# Shaping a minibinder against a Pedobacter rhodanese domain

An isoleucine stands out on a helix of the target, a rhodanese domain-containing protein from an unclassified Pedobacter. In the starting model, an 87-residue minibinder gathers nonpolar side chains from its first and third helices around it, while charged residues meet the acidic surface nearby. All structures and binding effects described here come from computation, not measurement.

Target: MGEADITEIGGEELSVLMESSATLVVDVRELSELPKLNPKVIRQVPMSKFNTYLQTDIPQKNIVLLCQHGIRSVTAAEALNDKYGNTKNIYSLKGGIAKWQNYLKEVQR

Starting binder: SKDEEYDRIRLKFLELLRSLRRLKRALEEGDEKEVKKQEKEIAKIIKELIKMISKDEESMKNVPSIKLILWMVRKEKKEAAIRKALQ

That isoleucine is target Ile71. Each round mutates the template, meaning the best binder so far.

## Round 1: Y6V

Binder Tyr6, in helix 1, rests against target His69 and Ile71. Introduced into the template, Y6V produces a large loss in predicted binding. No reliable bound arrangement emerges, possibly because valine is too short to cover the surface that the ring spans.

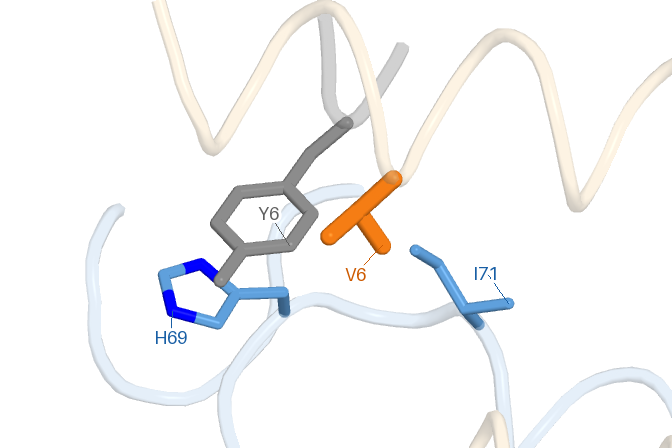
Y6V overlaid on the template's pose, with the old side chain gray, the new one orange, and target His69 and Ile71 blue. Throughout, dashed lines are the polar contacts of just the one model drawn; the text counts only contacts that most of the models share.

## Round 2: Y6R+V63F

Binder Tyr6 changes along with Val63, which meets target Ile71 from helix 3. Under Y6R+V63F, the interface is expected to become much weaker. The binder cannot be placed with confidence. Added charge and added bulk could each disturb the packing around the isoleucine.

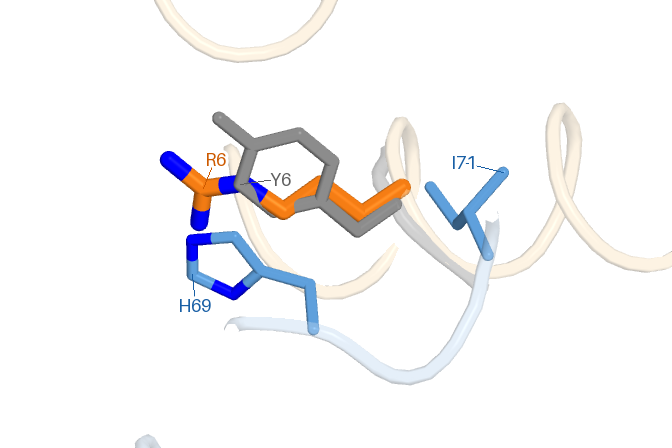
Y6R beside target His69 and Ile71.

## Round 3: N62S

Binder Asn62, in helix 3, lies against target His69. With N62S, the design is predicted to be a tighter binder than the template. Serine only grazes target His69, Ile71 and Arg72, so relief of crowding is a likelier cause than any new attraction. N62S is carried forward.

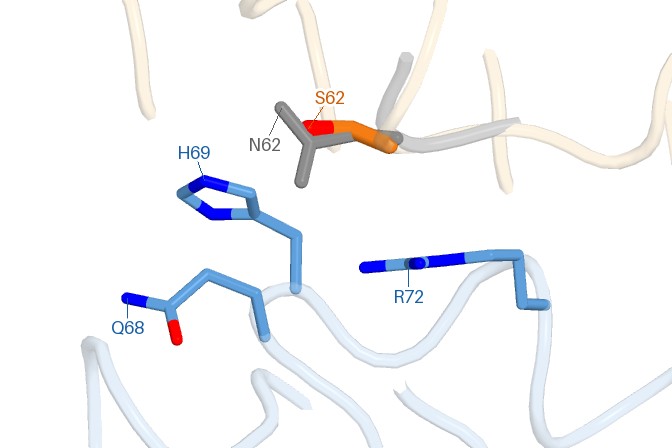
N62S near target Gln68, His69 and Arg72.

## Round 4: R21P

Binder Arg21, in helix 1, forms salt bridges with target Asp5 and Glu78, touches Glu3 and hydrogen-bonds to the Ala4 backbone. R21P produces a large loss in computed binding. Proline holds no lasting contact, and the bridges from binder Arg18 and Lys24 to target Asp5 and Asp82 also vanish. Lacking a backbone amide hydrogen, proline probably distorts the helix.

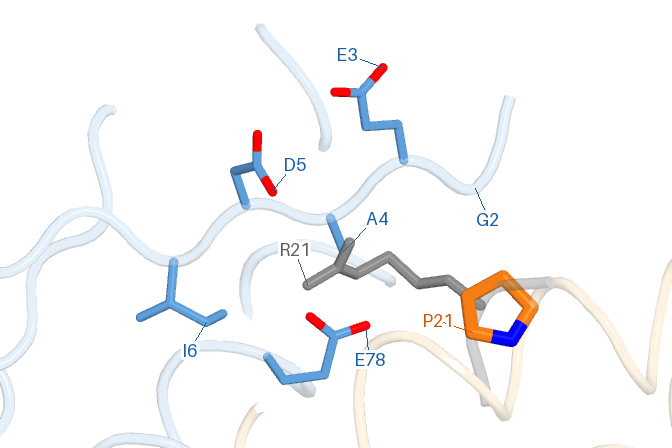
R21P facing target Glu3, Ala4, Asp5 and Glu78.

## Round 5: D7P

Binder Asp7, in helix 1, just brushes target Lys94. Under D7P, the modelled interface becomes far weaker, with no dependable placement of the binder. With so little direct contact to lose, the likely cause is a disrupted helix beside binder Tyr6.

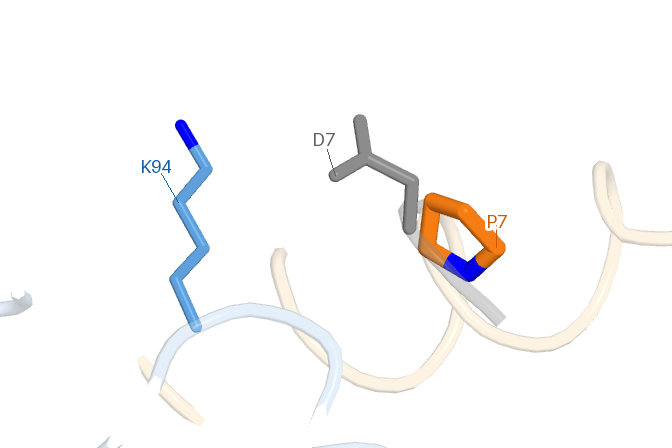
D7P overlaid on the template's pose near target Lys94.

## Round 6: D7E+K67L

Binder Asp7 skims target Lys94, while binder Lys67, in helix 3, has no regular partner. D7E+K67L gives a much looser binder than the template in the prediction. The new side chains engage no more than the old. Binder Arg10 gains target Ile71, but binder Tyr6 and Pro64 lose it, and binder Leu14 leaves target Val74. This suggests a shift in seating that cannot be assigned to either mutation.

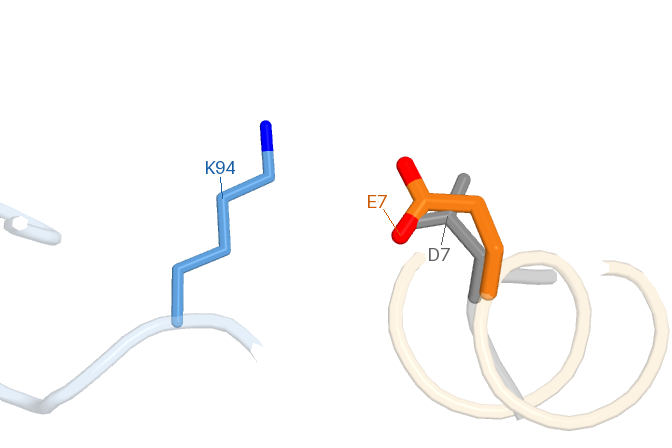
D7E beside target Lys94.

## Round 7: F13L+L14P

In helix 1, binder Phe13 covers target Ile71 and binder Leu14 meets target Val74. Introduced together, F13L+L14P produce a steep loss in predicted binding. No credible complex forms in the model. A mid-helix proline is the obvious suspect, although removing the aromatic ring may contribute.

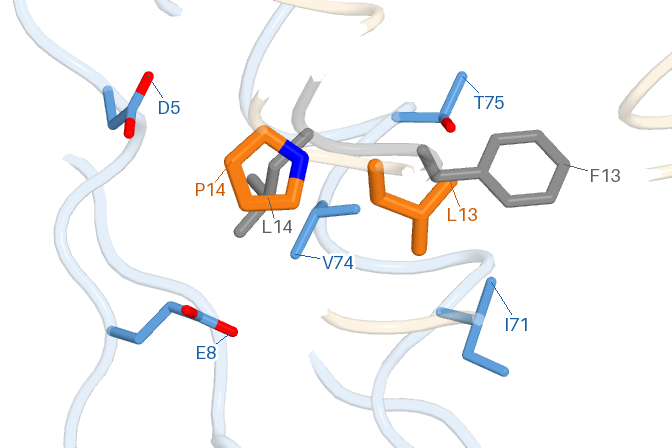
F13L+L14P overlaid on the template's pose near target Ile71, Val74 and Thr75.

## Round 8: L14D+R25Y

Binder Leu14 contacts target Val74, and binder Arg25, further along helix 1, pairs with target Glu3. Under L14D+R25Y, the interface is expected to weaken greatly, and the binder's position becomes uncertain. Aspartate is probably costly to bury against valine near acidic residues, but the lost salt bridge may also matter.

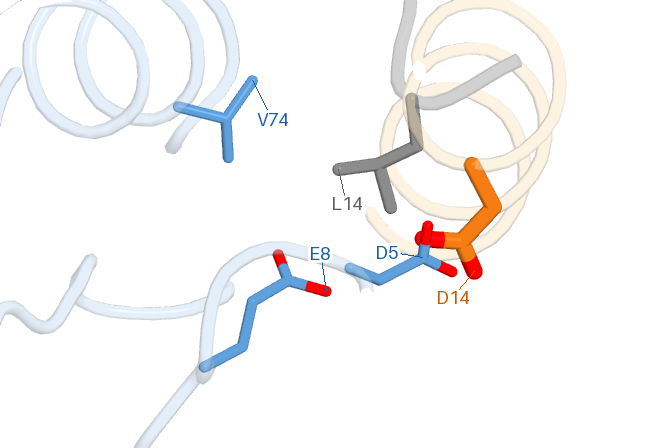
L14D overlaid on the template's pose near target Asp5, Glu8 and Val74.

## Round 9: R21H+P64D

Binder Arg21 bridges target Asp5 and Glu78, while binder Pro64, in helix 3, sits against target Ile71, Arg72 and Thr75. R21H+P64D yields a predicted tighter binder, and both mutations enter the template.

Binder His21 lies against target Ala4 and Glu78, hydrogen-bonding to the latter. Binder Asp64 meets target Met47 and Ser48, despite the like charge of Glu30 nearby. Elsewhere, binder Glu58 gains a hydrogen bond to target His69, while binder Arg18 loses its bridge to target Asp5. Helix 3 may settle more favorably without proline, or histidine may fit its site better; the two effects are not separated.

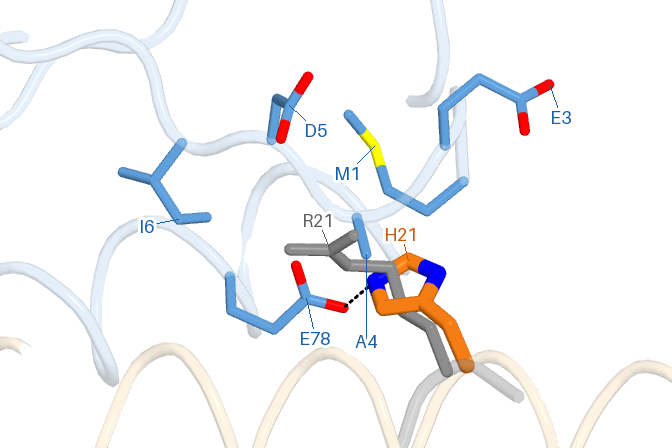
R21H among target Ala4, Asp5 and Glu78.

## Round 10: L68I+E76I

In helix 3, binder Leu68 nestles among target Met47, Phe50, Asn51 and Thr75, and binder Glu76 lies near the like-charged target Asp82. L68I+E76I produces no net change in computed binding. Binder Ile68 loses target Asn51, and Ile76 scarcely reaches the aspartate. Reduced repulsion might offset poorer packing, or both effects may be small.

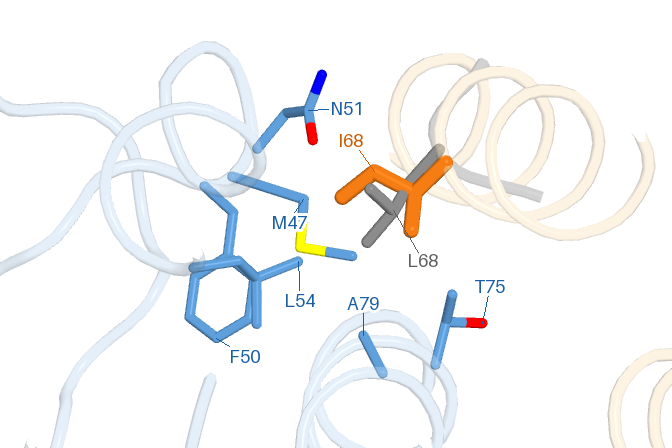
L68I among target Met47, Phe50, Asn51 and Thr75.

## Round 11: R10A+F13M

Binder Arg10, in helix 1, pairs with target Glu8 and lies along Lys94; binder Phe13 covers target Ile71. Under R10A+F13M, the modelled interface becomes much weaker, with no trustworthy binding geometry. The loss of a long side chain, an aromatic ring or both may leave helix 1 poorly supported.

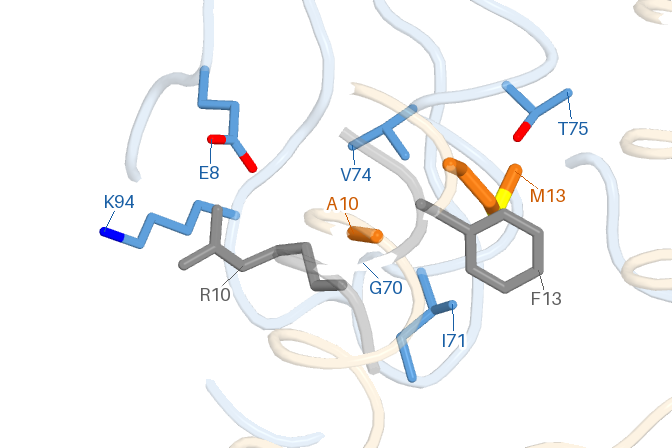
R10A+F13M overlaid on the template's pose near target Glu8, Ile71 and Lys94.

## Round 12: L68M

Binder Leu68 occupies the patch formed by target Met47, Phe50, Asn51 and Thr75. The L68M variant is predicted to bind about as tightly as the template. Methionine keeps the same partners, suggesting that this patch accepts nonpolar side chains of varied shape.

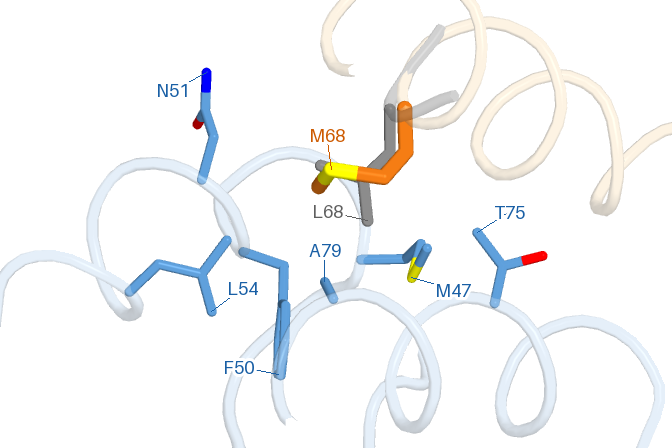
L68M against target Met47, Phe50, Asn51 and Thr75.

## Round 13: D64S+E76F

Binder Asp64 touches target Met47 and Ser48 near Glu30, and binder Glu76 faces target Asp82. Introduced into the template, D64S+E76F leaves predicted binding essentially unchanged. Serine retains target Met47, and phenylalanine leans on target Asp82. The repulsions removed may be mild, perhaps because water screens them.

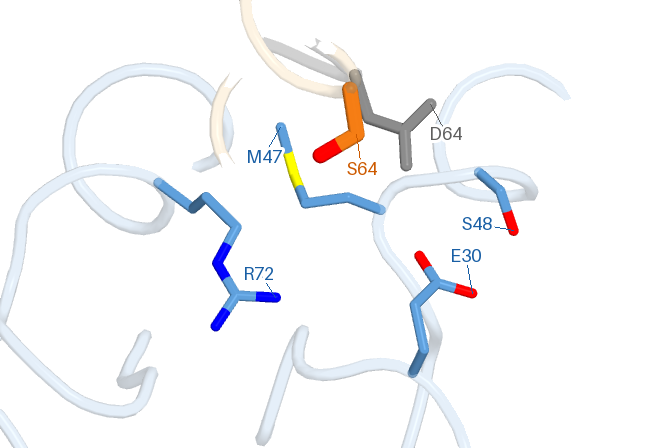
D64S near target Glu30, Met47 and Ser48.

## Round 14: V73I

Binder Val73, in helix 3, makes no persistent contact with the target. Under V73I, the interface is expected to become neither stronger nor weaker. Isoleucine also stays clear of the target, which probably explains the indifference.

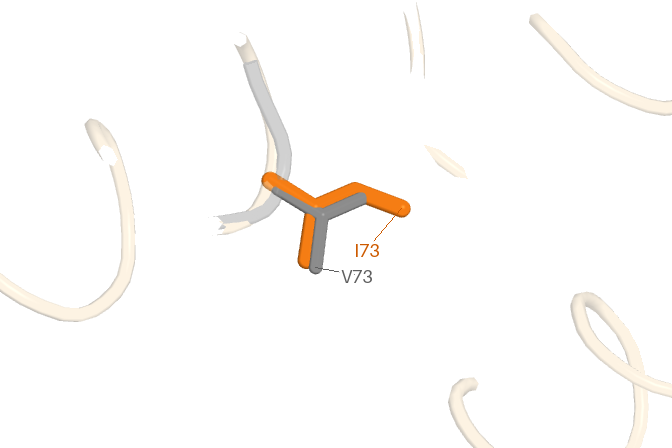
V73I, with no target residue close enough to draw.

## Round 15: R10E

Binder Arg10 forms a salt bridge with target Glu8 but lies near the positive Lys94. R10E gives a binder of about the template's computed affinity. Glutamate bridges to target Lys94, touches Val74 and sits near the negative Glu8. With both charges on offer, the reversal apparently trades one attraction and repulsion for an equivalent set.

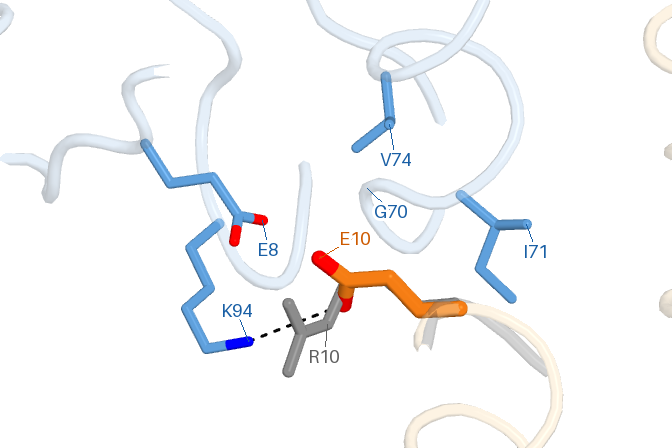
R10E near target Glu8, Val74 and Lys94.

## Round 16: R25K+E76L

Binder Arg25 now only skims target Glu3, and binder Glu76 remains near target Asp82. R25K+E76L produces no net change in modelled binding. Neither new side chain engages the target consistently, so both positions appear peripheral.

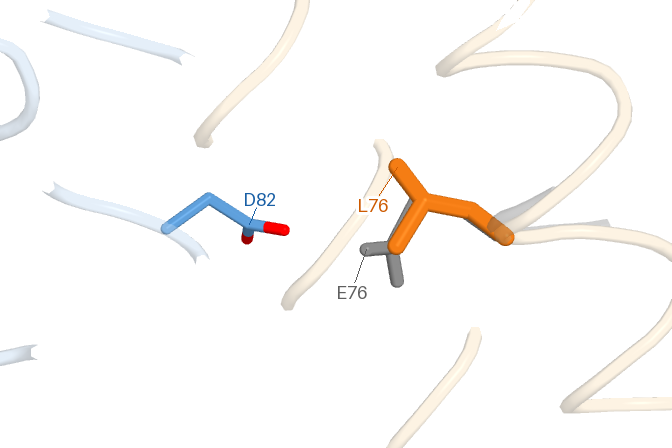
E76L near target Asp82.

## Round 17: L14M

Binder Leu14 fits against target Ile6 and Val74. Under L14M, the predicted strength of the interface holds steady. Methionine touches those residues and target Glu8 only lightly, while binder Arg18 regains its bridge to target Asp5, perhaps compensating for looser packing.

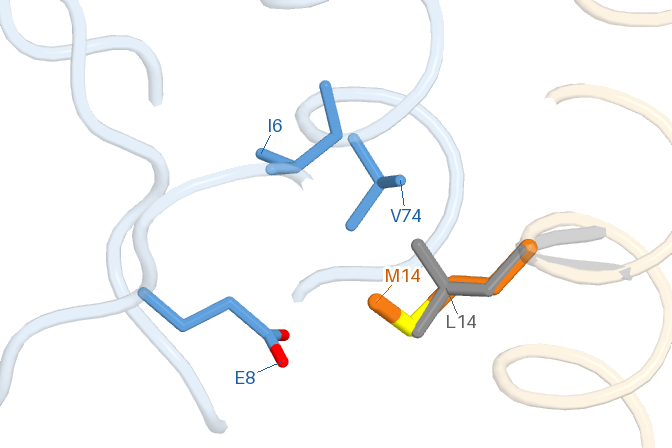
L14M beside target Ile6, Glu8 and Val74.

## Round 18: D64E

Binder Asp64 rests on target Met47 and Ser48, close to Glu30. With D64E, the design is expected to bind as tightly as the template. Glutamate preserves both the packing and the nearby like charge, so its extra methylene seems to matter little.

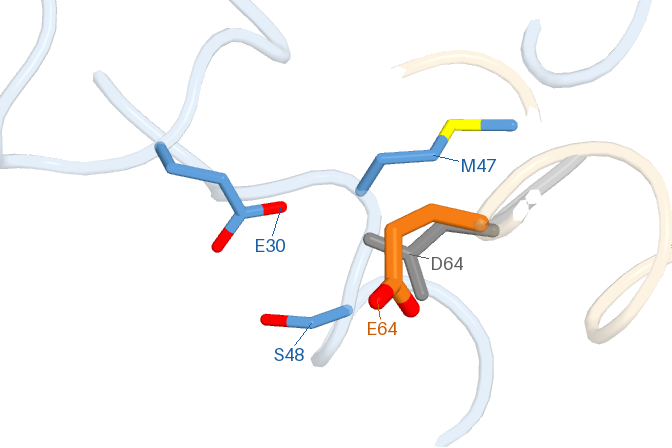
D64E beside target Glu30, Met47 and Ser48.

## Round 19: K24R

Binder Lys24, in helix 1, forms a salt bridge with target Asp82. Introduced into the template, K24R produces no net change in predicted binding. Arginine bridges to target Glu78 as well as Asp82, and the contacts alone do not explain why this brings no gain.

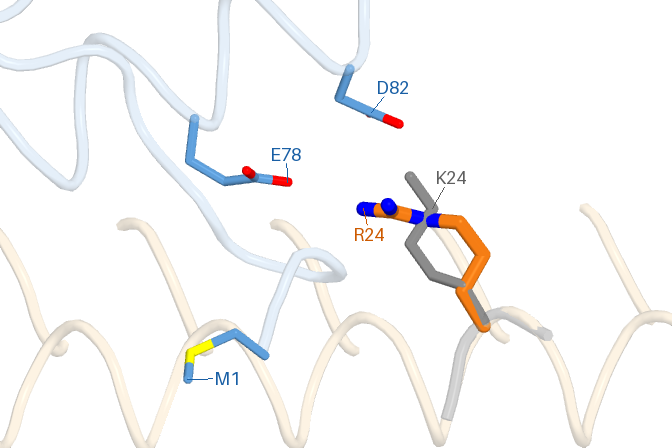
K24R near target Met1, Glu78 and Asp82.

## What the target asks of a binder

The best design is the template established in round 9. It carries R21H+N62S+P64D, has a confidently modelled interface and is predicted to bind far better than the starting design.

Final binder: SKDEEYDRIRLKFLELLRSLHRLKRALEEGDEKEVKKQEKEIAKIIKELIKMISKDEESMKSVDSIKLILWMVRKEKKEAAIRKALQ

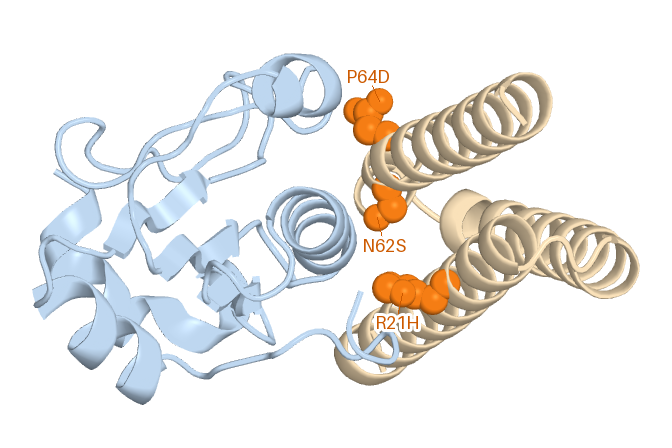
The final complex, with the target pale blue, the binder pale orange and the side chains changed by R21H+N62S+P64D as orange spheres.

The predictions favor nonpolar cover from helix 1: binder Tyr6, Ile9 and Phe13 around target Ile71, and leucine or methionine at position 14 near target Ile6 and Val74. The case for an aromatic ring is clearest at position 6, since Phe13 changes only alongside other residues. On helix 3, binder position 68 accepts leucine, methionine or isoleucine against target Met47, Phe50 and Thr75. Binder Trp71 and Met72 extend this surface to target Leu54 and Ala79, though neither is varied.

Around that core, the models favor serine over asparagine at binder position 62, and His21, hydrogen-bonded to target Glu78, in combination with Asp64 or Glu64. Either lysine or arginine at binder position 24 complements target Asp82, and position 10 accepts a long side chain of either charge. Variants that remove the like charge at binder position 76 show no predicted benefit.

The predictions argue against proline within helix 1, even where it hardly meets the target, and against shrinking binder Tyr6. Less directly, the paired mutations warn against placing charge at binder positions 6 and 14, where side chains cover the target's nonpolar surface.